# Nanobody variants against an archaeal PRC-barrel protein

A methionine on a short helical turn, flanked by loops, marks this binding site on a PRC-barrel domain-containing protein from Archaea. The binder is a 121-residue nanobody.

Target sequence, possibly one domain of the protein: MAIFSNEIFGRDVVDSHNEKLGEIRDFVIDKLSGSVTQIVVKLEANLDPGMLPWEYHNGLLNIPIDDVSRISNRIHLRK

Starting nanobody: QVQLVESGGALVQPGGSLRLSCAASGFTLDYPIMRWYRQAPGKEREWVAGINLVYGVIKYEDSVKGRFTISRDDARNTVYLQMNSLKPEDTAVYYCAKSRRYTGPDDVLYWGQGTQVTVSS

Predicted starting complex, target first:
Amino acid sequence: MAIFSNEIFGRDVVDSHNEKLGEIRDFVIDKLSGSVTQIVVKLEANLDPGMLPWEYHNGLLNIPIDDVSRISNRIHLRK
Amino acid sequence: QVQLVESGGALVQPGGSLRLSCAASGFTLDYPIMRWYRQAPGKEREWVAGINLVYGVIKYEDSVKGRFTISRDDARNTVYLQMNSLKPEDTAVYYCAKSRRYTGPDDVLYWGQGTQVTVSS
């Protein structure tokens, strides 16, 4: 199954307990392969990025695509 | 409800070591971040260290880094704080606490009762 990127942007990103981490804002694409390697997530304002395992800069998390388990009306992380 | 019980506080000499325990019960899985705080007489409660039990991320306040170590025993729902090279300024009541899932150190939902650590000659 495939989905268009304009349908995904702004969807909630949730952990395995359905807790919202933020909203997807972008994809990181490897220019040599054309593969999506990361999602870019605007972190919820009240969450502590220092206690999360992902790179964080200026309000945005970079989450490896391998940490995504499935996409529905929300983006579900494996953990 | 989550209940948190600290233990292991004692009187020790400077340079000594203690291991504090924080035993948790109730719906602890909904609150993956456990933090240690301390409050010295006449001072505000301050954050000391934290662990994210889902992702394994650990952070320490700069003044304790290298001397204090968090560990865990998931079978007992217990988090430990190993305190080495203790100094008189480490004297405080130590608390463990849980916040909302992934929120910062100022958003505490559940406090333990505290355990007294005294470092003096």

All structures and binding effects here are model predictions, and experiments might show otherwise. Numbering runs sequentially along each chain and follows no antibody scheme.

The methionine is target M51. At the start, binder I33 in CDR1 and N52, V57 and K59 in CDR2 gather around it. Binder R35 forms a salt bridge with target D48, while CDR3 reaches a polar patch made of target D15, H17 and E19. Each mutant is built on the best design so far, the incumbent, and compared with it.

## Mutant 1: Y102F

Binder Y102 hydrogen-bonds to target D15, rests against L21, L47 and L52, and pairs its backbone with that of D48. Y102F is likely a large setback for binding. Phenylalanine keeps the packing and backbone bond but can only touch D15, which suggests that the hydroxyl's bond matters in this design.

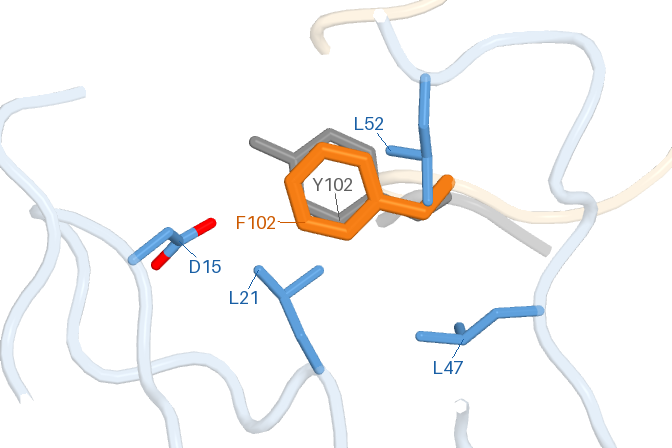
Y102F beside target D15, L21, L47 and L52, with the old side chain gray, the new one orange and target residues blue. Dashes in these pictures mark polar contacts in a single prediction; the description keeps to bonds found in a majority of the models.

## Mutant 2: G50A

Binder G50, in CDR2, only grazes target M51. Next to the incumbent, the G50A variant is predicted to bind worse. The added methyl meets M51, but binder Y102 loses contact with target L47. Glycine may leave room that the methionine needs.

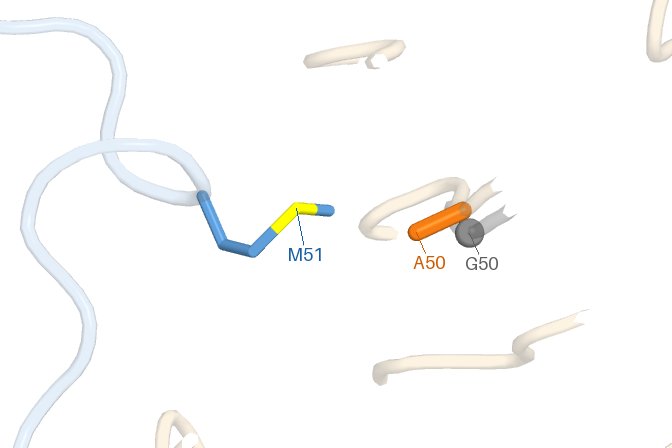
Binder G50A beside target M51.

## Mutant 3: Y55F

Binder Y55, in CDR2, lies against target L52, P53, W54 and K79. Under Y55F, predicted affinity goes up, and this mutant becomes the incumbent. The ring keeps the same neighbours, and binder Y102 gains packing against target D15. This largely nonpolar patch probably suits a ring with no hydroxyl to desolvate.

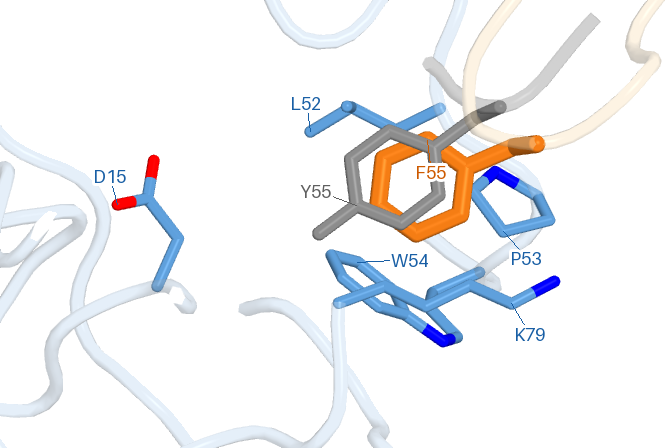
Y55F with target D15, L52, P53, W54 and K79.

## Mutant 4: N52V and Y102W

Binder N52 touches target M51 and hydrogen-bonds to its backbone, while binder Y102 sits between target D15 and the leucines. For N52V with Y102W, the computed verdict is a large loss. Neither new residue can be placed reliably. Valine lacks a hydrogen-bonding side chain and tryptophan may be too bulky, but their effects cannot be separated.

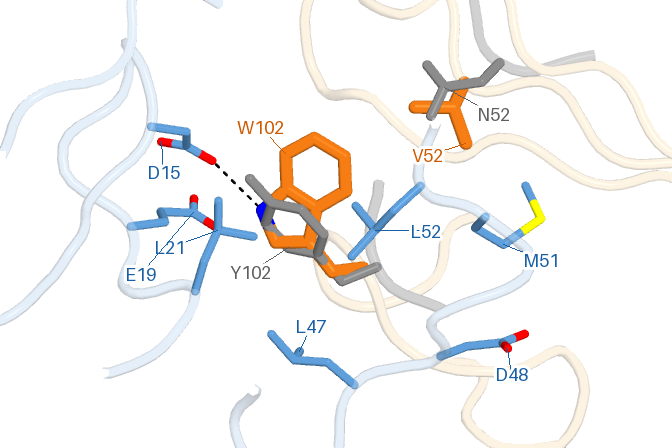
N52V and Y102W with target residues including D15, L21, D48 and M51.

## Mutant 5: K59M

Binder K59, in CDR2, leans on target M51. The modelled consequence of K59M is much weaker binding. Methionine retains that contact. Elsewhere, binder R101 loses a hydrogen bond to the target K79 backbone and gains contact with E19, while binder R35 recovers a bridge to target D48 that the incumbent's model lacks. These mixed shifts do not explain so large a loss.

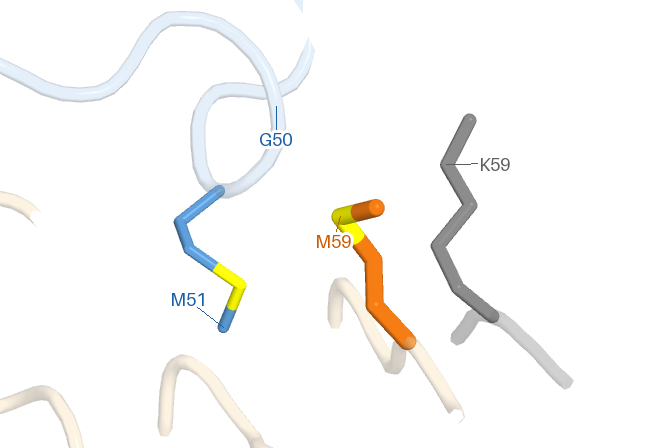
K59M beside target G50 and M51.

## Mutant 6: V57I

Binder V57, in CDR2, nestles against target M51, L52 and P53. V57I is expected to set binding back sharply. Isoleucine touches the same residues and binder R35 regains its bridge, but binder V54 and R101 both lose contact with target K79. The extra carbon may nudge the nanobody away from that edge of the site.

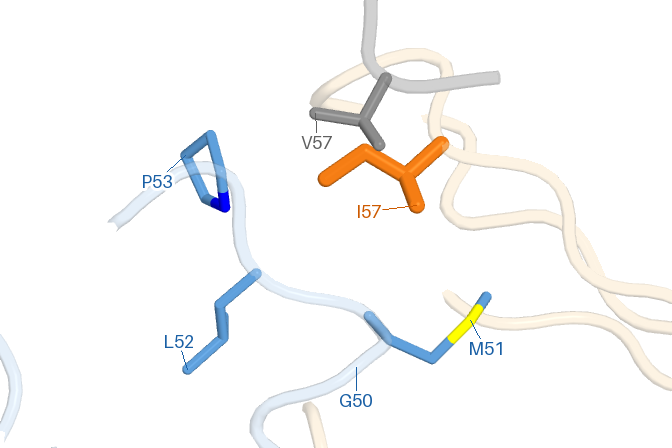
V57I beside target G50, M51, L52 and P53.

## Mutant 7: T103Y and G104F

Binder T103 and G104, in CDR3, only brush target D48. Compared with the incumbent, the variant with T103Y and G104F is predicted to bind far worse. Y103 reaches target L47, and F104 covers target N46, L47 and D48. The rings may strain the loop despite adding contact, though neither can be blamed alone.

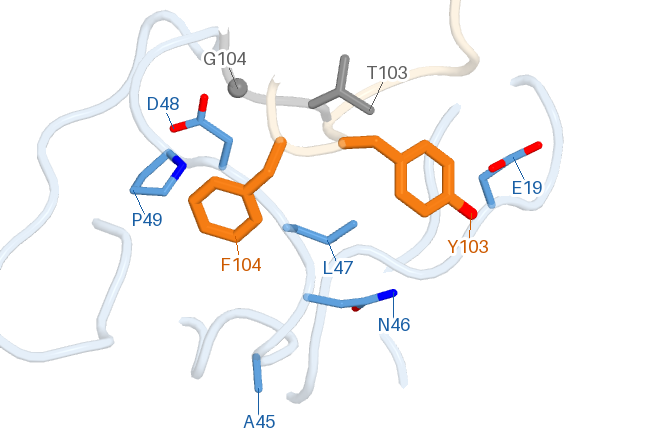
T103Y and G104F with target residues including N46, L47 and D48.

## Mutant 8: L109D

Binder L109, in CDR3, makes no lasting contact with the target. Under L109D, computed affinity rises, and the change joins Y55F in the incumbent. Aspartate makes no lasting contact either, so the interface offers no explanation. An indirect effect on the loop's shape is possible.

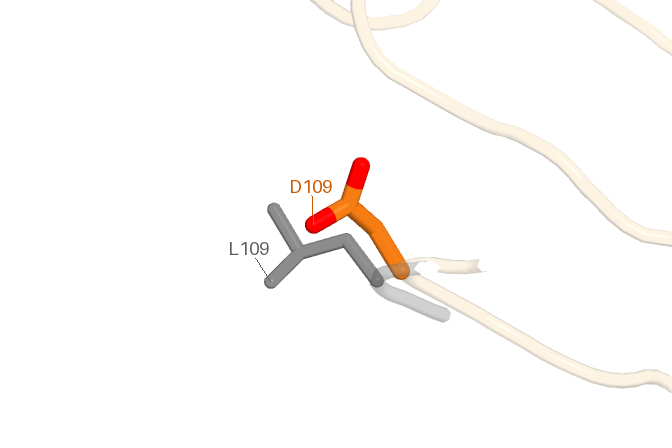
L109D, with no target residue near enough to draw.

## Mutant 9: R101E and Y102E

Binder R101 forms a salt bridge with target D15 and hydrogen-bonds to H17 and the K79 backbone. Its neighbour Y102 also bonds to D15. The predicted verdict on R101E with Y102E is a heavy loss, and the model finds no dependable placement for the glutamates. Repulsion from target D15 and E19 is plausible, as is a cost from losing the ring.

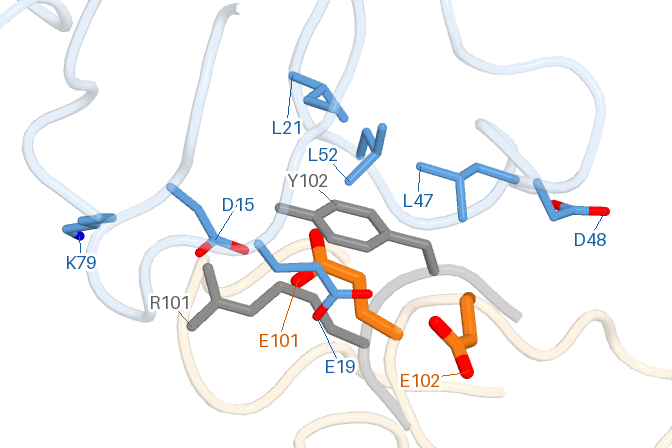
R101E and Y102E laid onto the earlier design's pose, with target residues including D15, E19, D48 and K79.

## Mutant 10: P32G and G104P

Binder P32, in CDR1, has no stable target contact, and binder G104 just skims target D48. With P32G and G104P together, modelled binding improves, and both are carried forward.

P104 settles against target L47 and D48, while G32 remains uninvolved. Binder Y31 now hydrogen-bonds to target D15 and lies against D15 and H17. Binder R101 gives up its bonds to those residues, and binder N52 loses its packing with target M51. Proline may stiffen CDR3 while glycine frees Y31 to move, but the credit belongs to the pair.

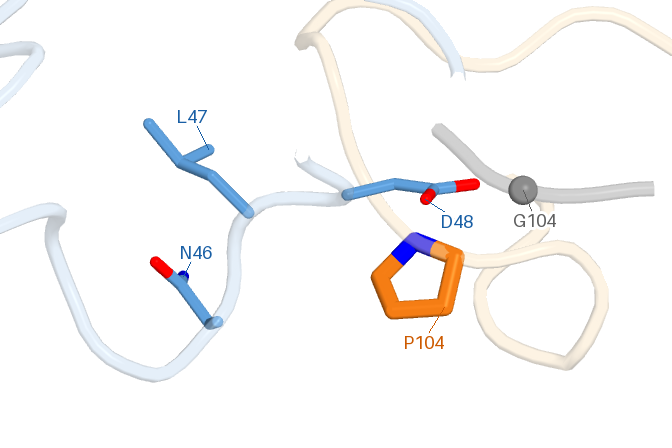
G104P beside target N46, L47 and D48.

## Mutant 11: R35S

Binder R35, in CDR1, pairs with the charge of target D48. R35S is likely a severe setback for binding. Serine falls short of the target, and binder V57 loses target L52. New contacts from binder Y31 to target E19 and from binder N52 to target M51 apparently cannot replace the salt bridge.

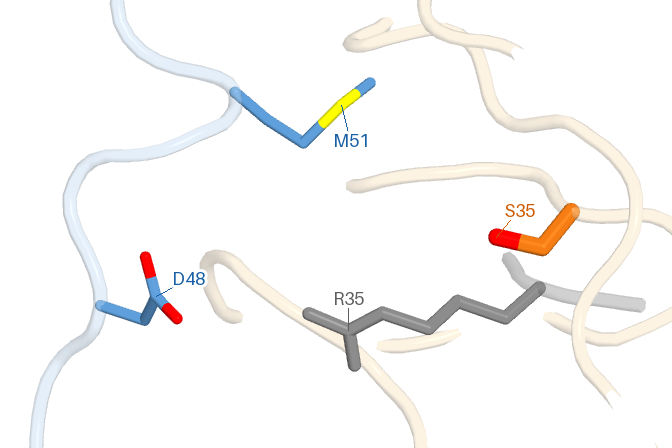
R35S with target D48 and M51.

## Mutant 12: V57W

Binder V57 still rests on target M51, L52 and P53. Next to the incumbent, the V57W variant is predicted to bind worse. Tryptophan keeps these partners and adds a hydrogen bond to the backbone of target G50. As with isoleucine, extra bulk probably fits less well, although the new bond may offset part of the cost.

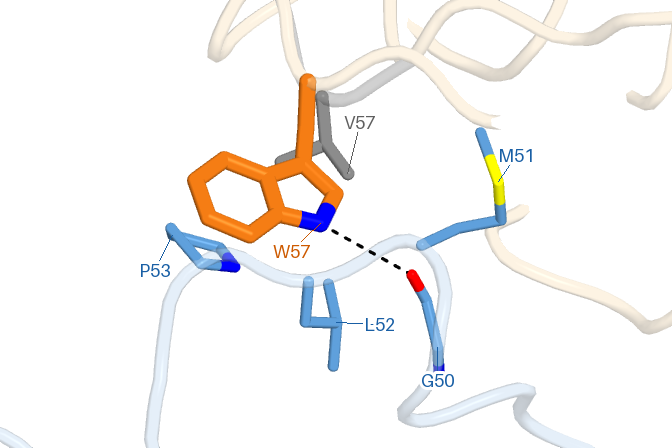
V57W beside target G50, M51, L52 and P53.

## Mutant 13: G50I

Binder G50 remains at the fringe of target M51. Under G50I, predicted affinity drops steeply. Isoleucine presses on M51 and binder R101 gains a bond to the target K20 backbone, but binder R35 loses its bridge to target D48. Taken with the milder loss for alanine, this suggests crowding that grows with side-chain size.

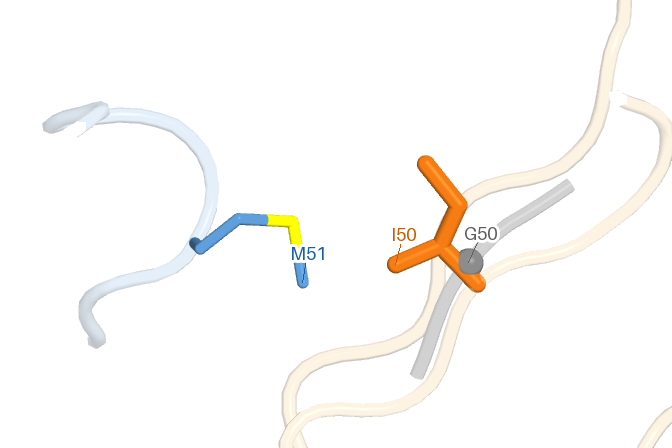
Binder G50I beside target M51.

## Mutant 14: R101T

In this incumbent, binder R101 forms a salt bridge with target E19. The computed verdict on R101T is a large loss. Threonine hardly reaches target L52, and the bridge from binder R35 also disappears, although binder N52 and Y102 regain contacts with target M51 and D15, respectively. A long, positive side chain seems to suit this acidic patch.

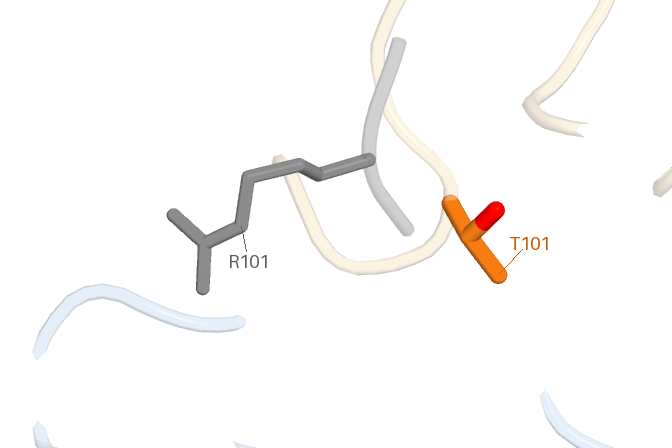
R101T, with the old binder laid onto the new pose and no target residue near enough to draw.

## Mutant 15: Y102F

Binder Y102 now lies against target L21 and L52 and keeps its backbone bond to D48. When Y102F is made in this background, predicted binding holds about steady, and the incumbent keeps its tyrosine. Phenylalanine reproduces these contacts. Unlike in mutant 1, there is no bond to target D15 to lose, since binder Y31 now supplies it. That probably explains why the same change has a different cost.

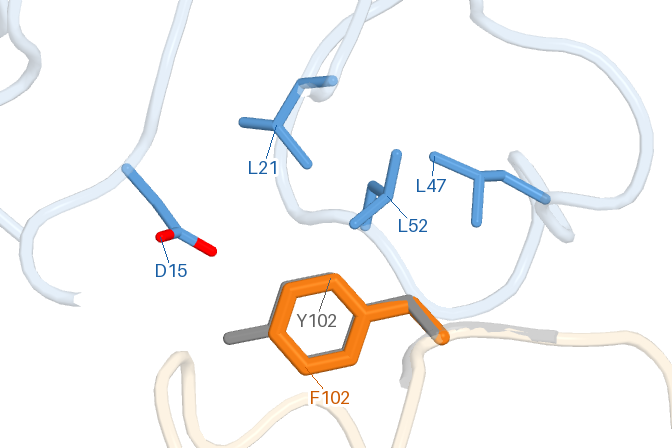
Y102F with target D15, L21, L47 and L52.

## Mutant 16: Y102I and P104H

Binder Y102 touches target L21 and L52, and binder P104 touches target L47 and D48. Y102I with P104H is expected to be a major setback for binding. These contacts and the backbone bond survive, while isoleucine adds target M51 and histidine adds target N46. Losing the flat ring, proline's rigidity or both may outweigh the additions.

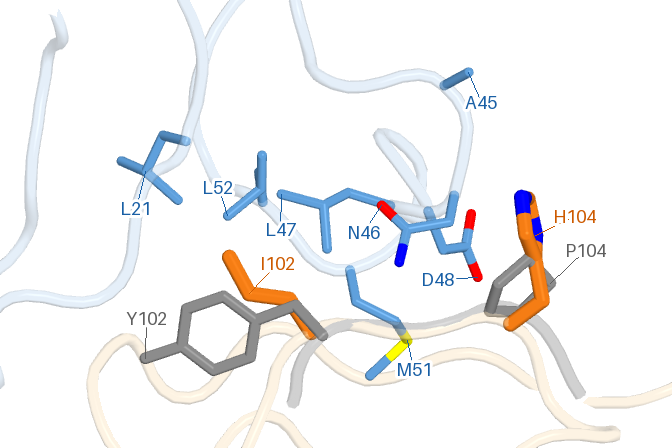
Y102I and P104H with target residues including L21, N46, D48 and M51.

## Mutant 17: Y102L

Here binder Y102, with its leucine packing and backbone bond to target D48, is changed alone. Against the incumbent, the Y102L variant is predicted to bind far worse. Leucine makes only glancing contact with target D15, L21, N46, L47, D48 and L52, and the backbone bond is gone. The position appears to need aromatic shape as well as hydrophobicity.

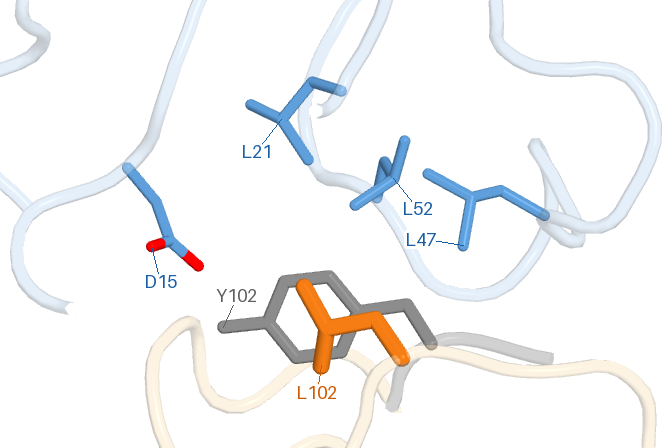
Y102L with target D15, L21, L47 and L52.

## Mutant 18: Y31Q

Binder Y31, in CDR1, hydrogen-bonds to target D15 and spreads across D15, H17 and E19. Under Y31Q, modelled affinity falls sharply. Glutamine holds no steady contact. Binder Y102 resumes its bond to D15 without rescuing the design, which suggests that the packing of the Y31 ring matters too.

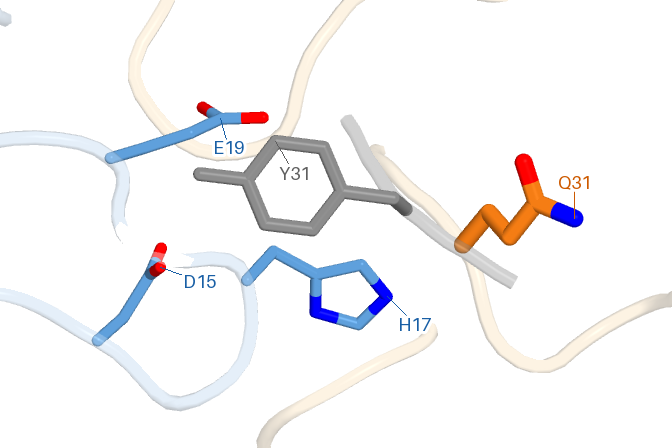
Y31Q with target D15, H17 and E19.

## The final design

The best design is mutant 10, which carries P32G, Y55F, G104P and L109D. It is predicted to bind far better than the start, and its interface is modelled with confidence.

Final sequence: QVQLVESGGALVQPGGSLRLSCAASGFTLDYGIMRWYRQAPGKEREWVAGINLVFGVIKYEDSVKGRFTISRDDARNTVYLQMNSLKPEDTAVYYCAKSRRYTPPDDVDYWGQGTQVTVSS

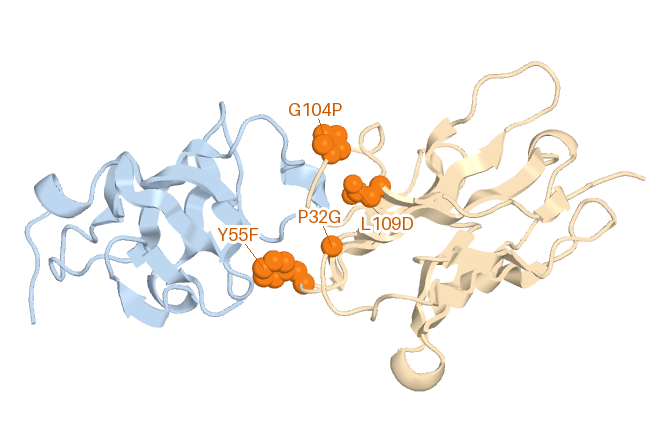
The whole final complex, with the target pale blue, the binder pale orange and side chains that differ from the start as orange spheres.

## What this target wants from a binder

Around target M51, the predictions favor a close but uncrowded fit, with glycine at binder position 50, valine at 57 and lysine at 59. Binder I33 and N52 also contact this methionine, though neither is tested alone. Beside target P53, W54 and K79, phenylalanine is preferred to tyrosine at binder position 55.

For the target's acidic residues, the models favor binder arginines at 35 and 101, facing D48 and E19, and a tyrosine at 31 that bonds to D15. Binder position 102 does best with a tyrosine or phenylalanine ring against target L21 and L52, and its hydroxyl appears dispensable once Y31 serves D15. Binder G32 with P104 is favored as a pair, as is D109 away from the interface.

The predictions argue against enlarging binder positions 50 or 57, shortening either arginine, removing the rings at 31 or 102, and placing paired acids at 101 and 102 or paired aromatics at 103 and 104. Added contact alone is a poor guide to predicted binding at this site.